# Shaping a nanobody against TnpB

A tryptophan on a helix, with lysine, glutamate and leucine nearby, marks this site on the IS66 family insertion sequence element accessory protein TnpB from a Clostridiaceae bacterium. The binder is a nanobody. Every structure and outcome here is computed by a model, not measured in an experiment.

Target sequence: MLNLNSEQKIFLAKGVTDLRKSITSLSILVAQEFELDPHDRNVYVFCNRRRNRIKILQYDHNGFILYLKALDQGKFIWPKENESDLLEVTNKELGWLLHGLSLVEKRSETGEKKYYSY

Starting nanobody: EVQLVESGGGLVQPGGSLRLSCAASGRTSDILAYGWFRQAPGQEREFVALIFLSSGITDYSDSAKGRFTISRDNAKNTVYLQMNSLKPEDTGVYFCAAVDDGSTVFNYWGQGTQVTVSS

Predicted complex (target, then binder):
């Protein structure tokens, strides 16, 4: 399972990644484009052009685990490509990125709260 | 608990600029992200911009991209919204908001500051 303890770093691959890539292709991307060791047990997260899907790659003890999350609606917040290929995030920030943003607003005549998405 | 106080609103001509400030006080060490939202009369509150404090990741609404910049000063516990090339449709009350690391929603809100873009 995805291992997010305090020793693991979480990296977002900035910009667009072709998520048709396999575990092998994504691990090669980590090694060649990012110049990092894909077996270092850190978490690597990739997002597609439409920002409605991500893949999360992590080497555990004896193999790679690959998560895919696809949104039913909306888009992931994702850093744009610039001078750096990767952006380190905290576990809390990853949690927010995965679940999206919500607002709490008192609007209902019955007192029910309403979520806002960006 | 966290208190947010906005400032810097006012009347400005189309094409002008304003810089909004949001001073945060209280238990600010647990804040994960700040955001700016706005609300025109009779309309729903809408997202403008956000910033994650640790990573610095930002995002903007389509209407804000290229014209507005969110930033922060961690030493002052202050977040800013630099608004350039203002248009009449930017008129509204601008709210600062925050989310702490124990929440999945923006759960702290300021009182808002009025921005009016008119000749």
């Amino acid at each position: 399972m995805l291992n997010l303890n305090s020793e693991q770093k979480i990296f977002l691959a900035k910009g667009v990644t072709d998520l048709r890539k396999s575990i092998t292709s994504l691990s090669i991307l980590v090694a060649q484009e990012f110049e990092l060791d894909p077996h270092d047990r850190n978490v690597y997260v990739f997002c597609n052009r439409r920002r409605n899907r991500i893949k999360i790659l992590q080497y555990d003890h004896n193999g790679f685990i690959l998560y895919l999350k696809a949104l039913d609606q909306g888009k992931f917040i994702w850093p744009k490509e610039n001078e750096s290929d990767l952006l380190e995030v905290t576990n809390k920030e990853l949690g927010w990125l995965l679940h999206g943003l919500s607002l709490v607003e008192k609007r209902s005549e019955t007192g029910e709260k309403k979520y806002y998405s960006y | 608990e966290v208190q947010l106080v906005e400032s810097g609103g006012g009347l400005v001509q189309p094409g002008g600029s304003l810089r909004l400030s949001c001073a945060a006080s209280g238990r600010t060490s647990d804040i994960l992200a700040y955001g700016w939202f706005r609300q025109a009369p009779g309309q729903e509150r809408e997202f403008v911009a956000l910033i994650f404090l640790s990573s610095g990741i930002t995002d903007y609404s389509d209407s804000a991209k290229g014209r507005f910049t969110i930033s922060r000063d961690n030493a002052k516990n202050t977040v800013y919204l630099q608004m350039n090339s203002l248009k009449p449709e930017d008129t509204g009350v601008y709210f600062c908001a925050a989310v702490d690391d124990g929440s999945t929603v923006f759960n702290y809100w300021g009182q808002g500051t009025q921005v009016t873009v008119s000749s």

Numbering is sequential along each chain and follows no antibody scheme. Each mutant makes its substitutions in the running best, initially the starting nanobody, and replaces it only by improving on it.

## Mutant 1

What do alanine 33 to leucine and leucine 53 to isoleucine do to binding?

Prediction: They enhance it, giving a new running best. In CDR1, Ala33 has no lasting contact, whereas Leu33 reaches the target's Trp96. Residue 53, in CDR2, only grazes the target's Glu93 either way. Covering the indole ring with a greasy side chain is the likelier source of the gain, which comes although the binder's Val105 leaves the target's Ser102.

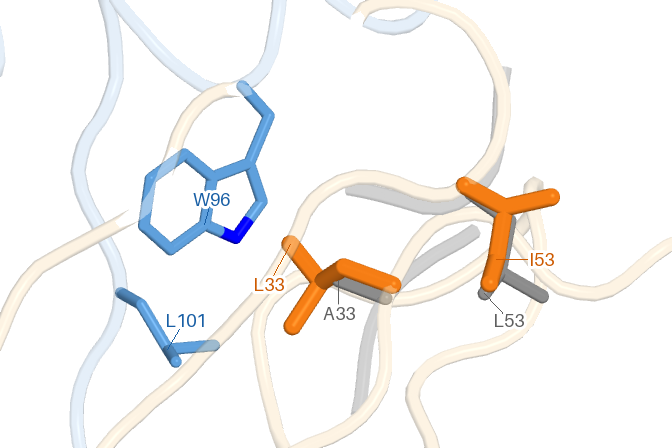
Alanine 33 to leucine and leucine 53 to isoleucine near Trp96 and Leu101, with old side chains gray, new ones orange and target residues blue. In every panel, a dashed line is a polar contact in that particular model; the text counts only contacts that most of the models share.

## Mutant 2

Up, down or flat: binding after leucine 33 to isoleucine and leucine 50 to glycine?

Prediction: Down. Ile33 still meets the target's Trp96, but glycine cannot replace the packing of Leu50, in CDR2, against the target's Ile77. The pose moves, and the binder's Phe106 loses the target's Leu101. Removing hydrophobic bulk may be the cost, though isoleucine's different branching could also matter.

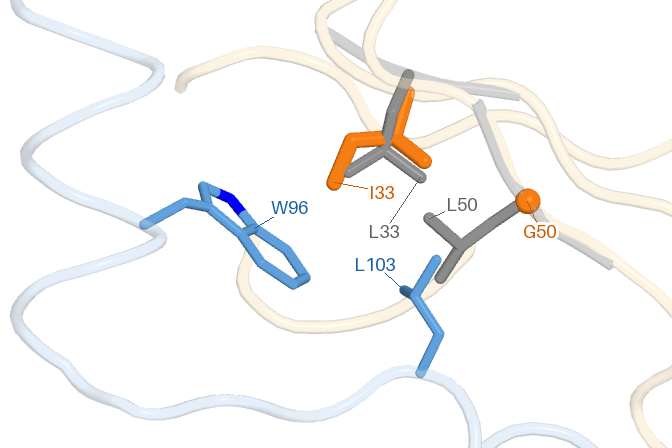
Leucine 33 to isoleucine and leucine 50 to glycine near target Trp96 and Leu103, with the old binder overlaid on the new pose.

## Mutant 3

Would I regret ordering leucine 50 to tyrosine with phenylalanine 52 to serine?

Prediction: Probably; binding gets far worse. Beforehand, Leu50 lies against the target's Ile77, and Phe52, also in CDR2, covers its Glu93, Trp96 and Leu97. The mutant has no reliable pose. Small, polar serine plausibly uncovers a mostly hydrophobic patch, while tyrosine may crowd position 50.

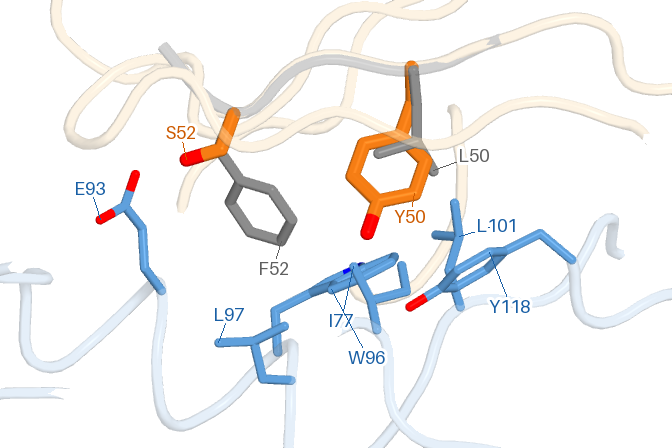
Leucine 50 to tyrosine and phenylalanine 52 to serine, overlaid on the earlier pose near target Ile77, Glu93, Trp96 and Leu97.

## Mutant 4

How do leucine 32 to methionine and serine 55 to arginine affect binding?

Prediction: They impair it. In CDR1, Leu32 touches the target's Lys92, Glu93 and Trp96; methionine keeps only Trp96. In CDR2, Ser55 hydrogen-bonds to the target's Glu93 through backbone and side chain. Arg55 trades these bonds for a salt bridge, packs against the target's Leu87 and Val89, and bonds to its Glu88 backbone. The additions may not repay the loss of serine's close fit and leucine's packing.

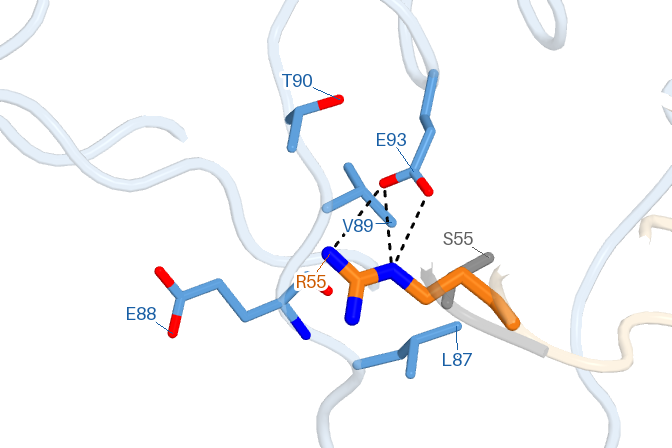
Serine 55 to arginine near target Leu87, Glu88, Val89 and Glu93.

## Mutant 5

Does binding go up, go down or stay flat after leucine 33 to alanine and serine 54 to glycine?

Prediction: Sharply down. No dependable pose emerges. Alanine gives up Leu33's reach to the target's Trp96, but the starting nanobody has alanine too, so glycine may share the blame. It could loosen CDR2 where Ser54 makes a backbone hydrogen bond with the target's Glu93.

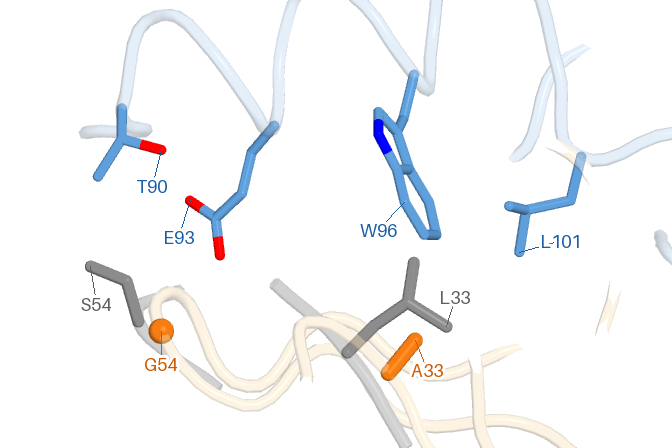
Leucine 33 to alanine and serine 54 to glycine near target Thr90, Glu93 and Trp96.

## Mutant 6

Are serine 55 to aspartate and threonine 104 to glutamate an order I would regret?

Prediction: Probably; binding weakens greatly, and the complex cannot be modelled with confidence. Aspartate puts negative charge where Ser55 bonds to the target's acidic Glu93, so repulsion is a reasonable suspect. In CDR3, glutamate also replaces the Thr104 that rests against the target's His99.

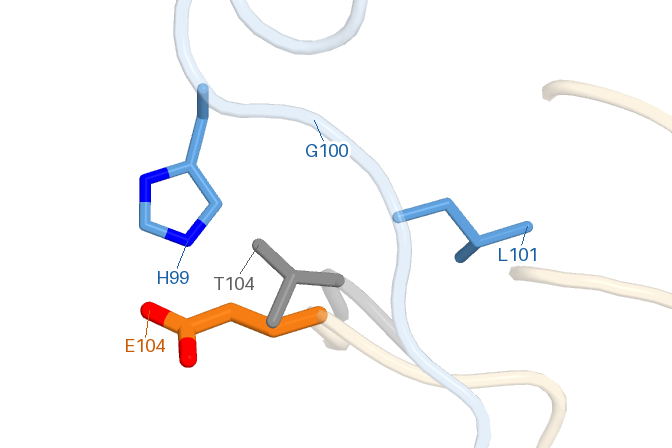
Threonine 104 to glutamate, overlaid on the earlier pose near target His99, Gly100 and Leu101.

## Mutant 7

What happens to binding with leucine 50 to isoleucine and aspartate 59 to glutamate?

Prediction: It is about unchanged, so mutant 1 remains the running best. Residue 50 swaps the target's Ile77 for its Leu103. In CDR2, Glu59 keeps aspartate's contact with the target's Ile77, drops Tyr118 and gains a salt bridge to Arg51. The binder's Phe106 loses the target's Leu101. These gains and losses may simply cancel.

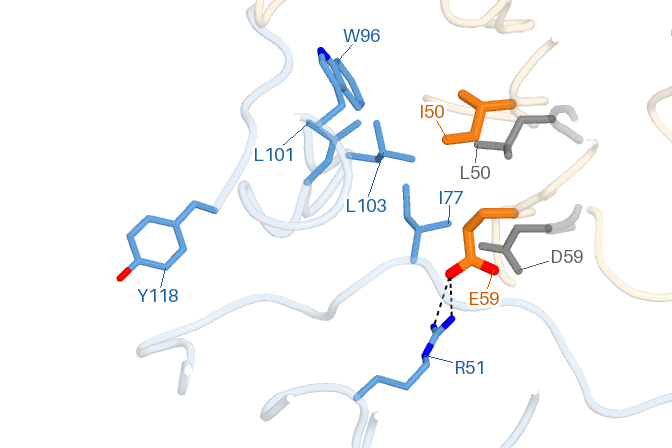
Leucine 50 to isoleucine and aspartate 59 to glutamate near target Arg51, Ile77, Leu103 and Tyr118.

## Mutant 8

Up, down or flat: binding after aspartate 101 to asparagine and threonine 104 to valine?

Prediction: Far down, with no trustworthy pose. Both CDR3 substitutions preserve shape while changing chemistry. Asparagine lacks the charge for Asp101's salt bridge to the target's Lys92, and valine removes the hydroxyl of Thr104, which sits against the target's His99. Either loss could be responsible.

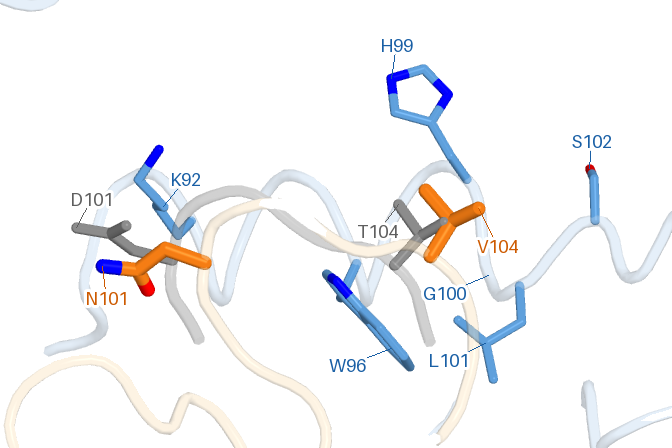
Aspartate 101 to asparagine and threonine 104 to valine near target Lys92, Trp96 and His99.

## Mutant 9

Would I be sorry to order phenylalanine 52 to leucine with valine 105 to threonine?

Prediction: No, binding improves, and this becomes the running best. Like phenylalanine, Leu52 packs against the target's Glu93, Trp96 and Leu97. In CDR3, residue 105 goes from brushing the target's Leu101 to brushing its Ser117. The pose shifts, separating the binder's Leu50 and Phe106 from the target's Ile77 and Leu101, respectively. The contacts do not explain the gain; perhaps the smaller leucine seats better against the helix.

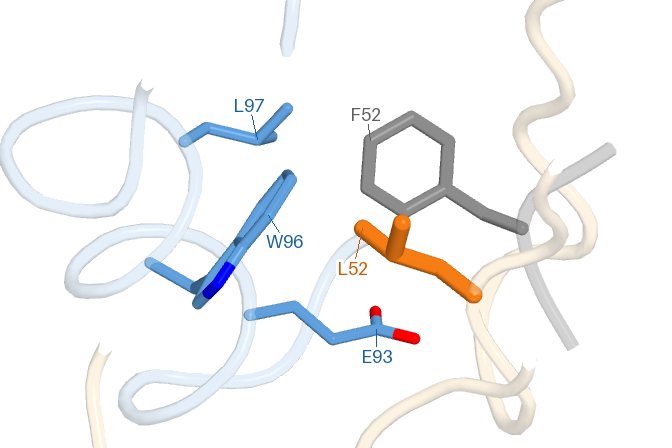
Phenylalanine 52 to leucine near target Glu93, Trp96 and Leu97.

## Mutant 10

What do serine 55 to arginine and threonine 58 to valine do to binding?

Prediction: They impair it severely, leaving no convincing pose. In the running best, Ser55 bonds to the target's Glu93 while tucked against its Leu87 and Val89; Thr58, in CDR2, only skims its Ile77. Both mutants with Arg55 fare worse, suggesting that small size matters here more than complementary charge, though neither tests arginine alone.

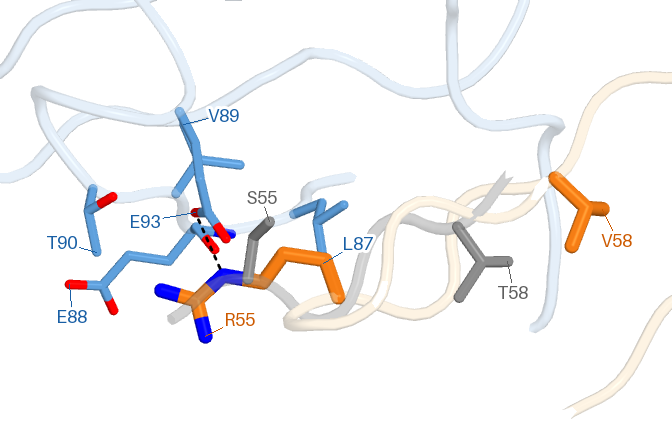
Serine 55 to arginine and threonine 58 to valine near target Leu87, Val89 and Glu93.

## Mutant 11

Does binding rise, fall or hold after leucine 32 to isoleucine and serine 55 to glycine?

Prediction: It falls steeply. Ile32 keeps the target's Lys92 and Trp96 but loses Glu93, and Gly55 retains none of serine's contacts. In the altered pose, the binder's Ile53 and Ser54 pick up contacts with Glu93, apparently without compensating. Position 55 seems to need a hydrogen-bonding side chain as well as small size.

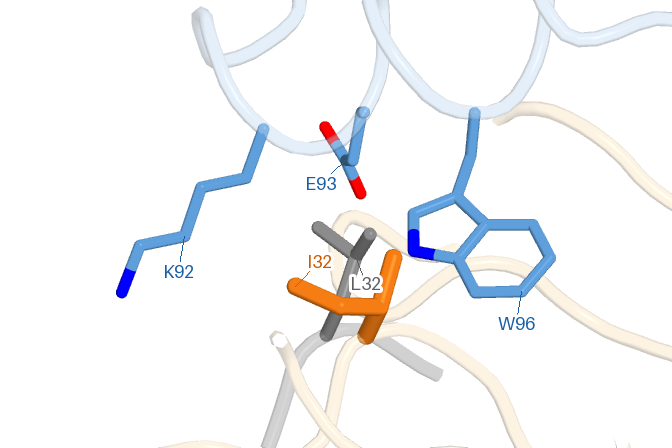
Leucine 32 to isoleucine near target Lys92, Glu93 and Trp96.

## Mutant 12

Would I regret ordering aspartate 101 to glutamate with threonine 104 to glycine?

Prediction: Probably; binding gets worse. Glu101 preserves the salt bridge to the target's Lys92. Gly104 exchanges threonine's light contacts with the target's Trp96, His99 and Ser117 for a backbone hydrogen bond to Trp96. The contacts offer no clear cause, though both substitutions add flexibility that may be costly to order on binding.

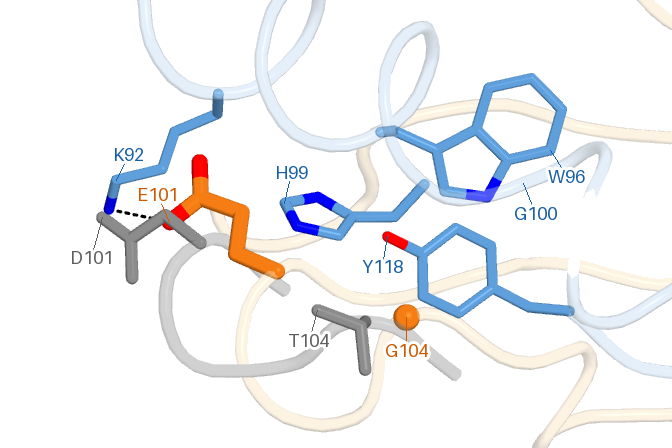
Aspartate 101 to glutamate and threonine 104 to glycine near target Lys92, Trp96 and His99.

## Mutant 13

How do leucine 33 to proline and leucine 52 to phenylalanine affect binding?

Prediction: They impair it. Both positions keep their partners, including the target's Trp96, and add its Leu101. The pose changes, and CDR3 gains contacts with the target's Trp96 and Ser102. More contact is not necessarily a better fit: proline may strain CDR1, or phenylalanine may seat less well than leucine.

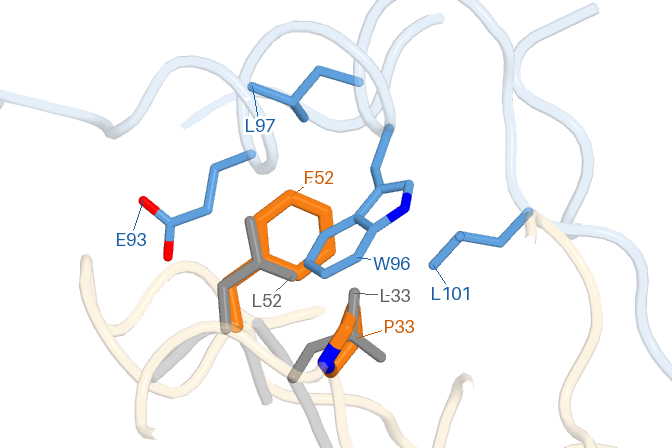
Leucine 33 to proline and leucine 52 to phenylalanine near target Glu93, Trp96, Leu97 and Leu101.

## Mutant 14

Up, down or flat: binding after leucine 52 to phenylalanine and isoleucine 57 to valine?

Prediction: Far down. Residue 52 keeps its partners, and Val57, in CDR2, touches the target's Pro79 and Leu87 as isoleucine does. The pose shifts and even adds contacts, including a salt bridge from the binder's Asp59 to the target's Arg51, so lost partners cannot explain the drop. Valine may fill its space less snugly, and this second setback with Phe52 again points toward leucine.

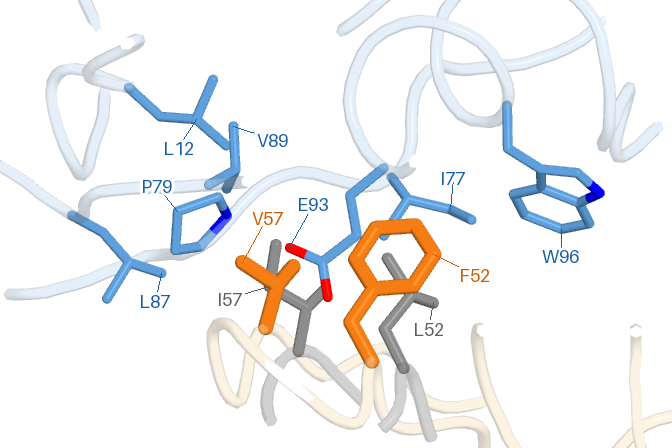
Leucine 52 to phenylalanine and isoleucine 57 to valine near target Pro79, Leu87, Glu93 and Trp96.

## Mutant 15

Are leucine 33 to phenylalanine and aspartate 101 to tryptophan an order I would regret?

Prediction: Probably; binding is much weaker, and no credible pose is found. Phenylalanine may be too bulky where Leu33 meets the target's Trp96, and tryptophan cannot replace Asp101's salt bridge to the target's Lys92.

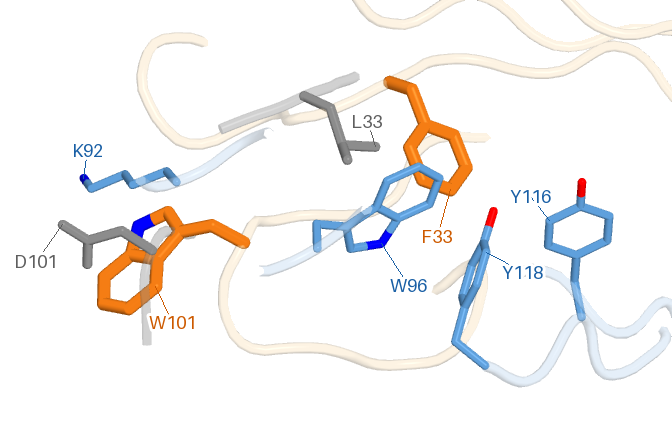
Leucine 33 to phenylalanine and aspartate 101 to tryptophan near target Lys92 and Trp96.

## Mutant 16

What happens to binding with serine 54 to histidine and aspartate 59 to arginine?

Prediction: It weakens. His54 keeps the backbone hydrogen bond with the target's Glu93 and adds packing against its Thr90. Arg59 still touches the target's Ile77 and gains a salt bridge to its Glu105, but also brings positive charge close to its Arg51. That repulsion may outweigh the gains.

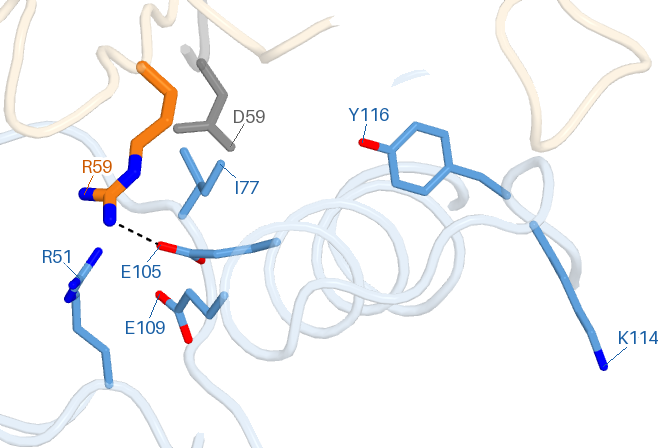
Aspartate 59 to arginine near target Arg51, Ile77 and Glu105.

## Mutant 17

Does binding go up, go down or stay flat after isoleucine 53 to leucine and serine 54 to tyrosine?

Prediction: Up, making this the running best. Residue 53 still only grazes the target's Glu93. Tyr54 retains serine's backbone bond with Glu93, lies across the target's Glu88, Val89 and Thr90, and hydrogen-bonds to Glu88. The binder's Leu50 also regains the target's Ile77. Tyrosine probably supplies the gain, its ring and hydroxyl suiting a partly greasy, partly polar surface.

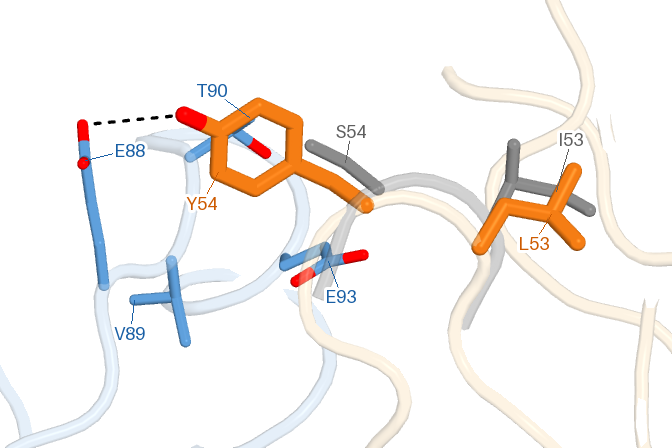
Isoleucine 53 to leucine and serine 54 to tyrosine near target Glu88, Val89, Thr90 and Glu93.

## What this target wants

Mutant 17 is the best design overall, with a confidently modelled interface and far better predicted binding than the start. It carries forward Leu33, Leu52, Tyr54 and Thr105, while position 53 returns to its original leucine.

Final nanobody: EVQLVESGGGLVQPGGSLRLSCAASGRTSDILLYGWFRQAPGQEREFVALILLYSGITDYSDSAKGRFTISRDNAKNTVYLQMNSLKPEDTGVYFCAAVDDGSTTFNYWGQGTQVTVSS

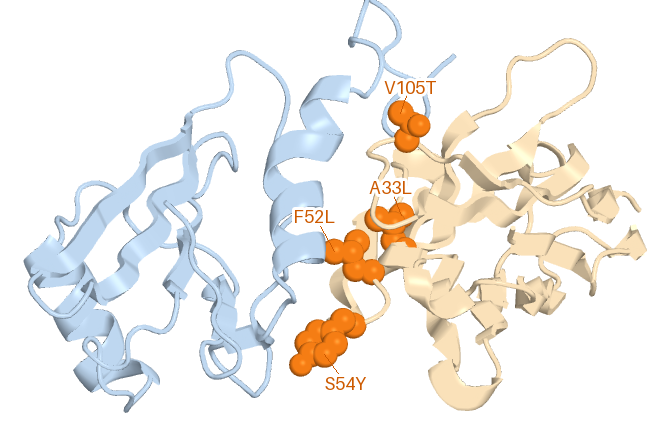
The final complex, with the target pale blue, the binder pale orange and side chains that differ from the start as orange spheres.

Because substitutions come in pairs, preferences at single positions are inferences. The predictions favor leucines at binder positions 32, 33 and 52 around the target's Trp96, with Leu50 against its Ile77 and Ile57 against its Pro79 and Leu87. They favor a small hydrogen-bonding serine at binder position 55 for the target's Glu93, tyrosine at 54 along the target's Glu88 to Thr90, and aspartate at 101 opposite the target's Lys92. The binder's CDR3 threonines, 104 and 105, finish against the target's Leu103 and Ser117, and its framework Glu44 pairs with the target's Lys113.

The predictions disfavor glycine at binder positions 50, 54, 55 and 104, aromatic bulk at 33 and 52, replacing Ser55, and removing the charge at 101. They also warn against placing like charges beside the target's Glu93 or Arg51, and against trading a snug fit for extra contacts.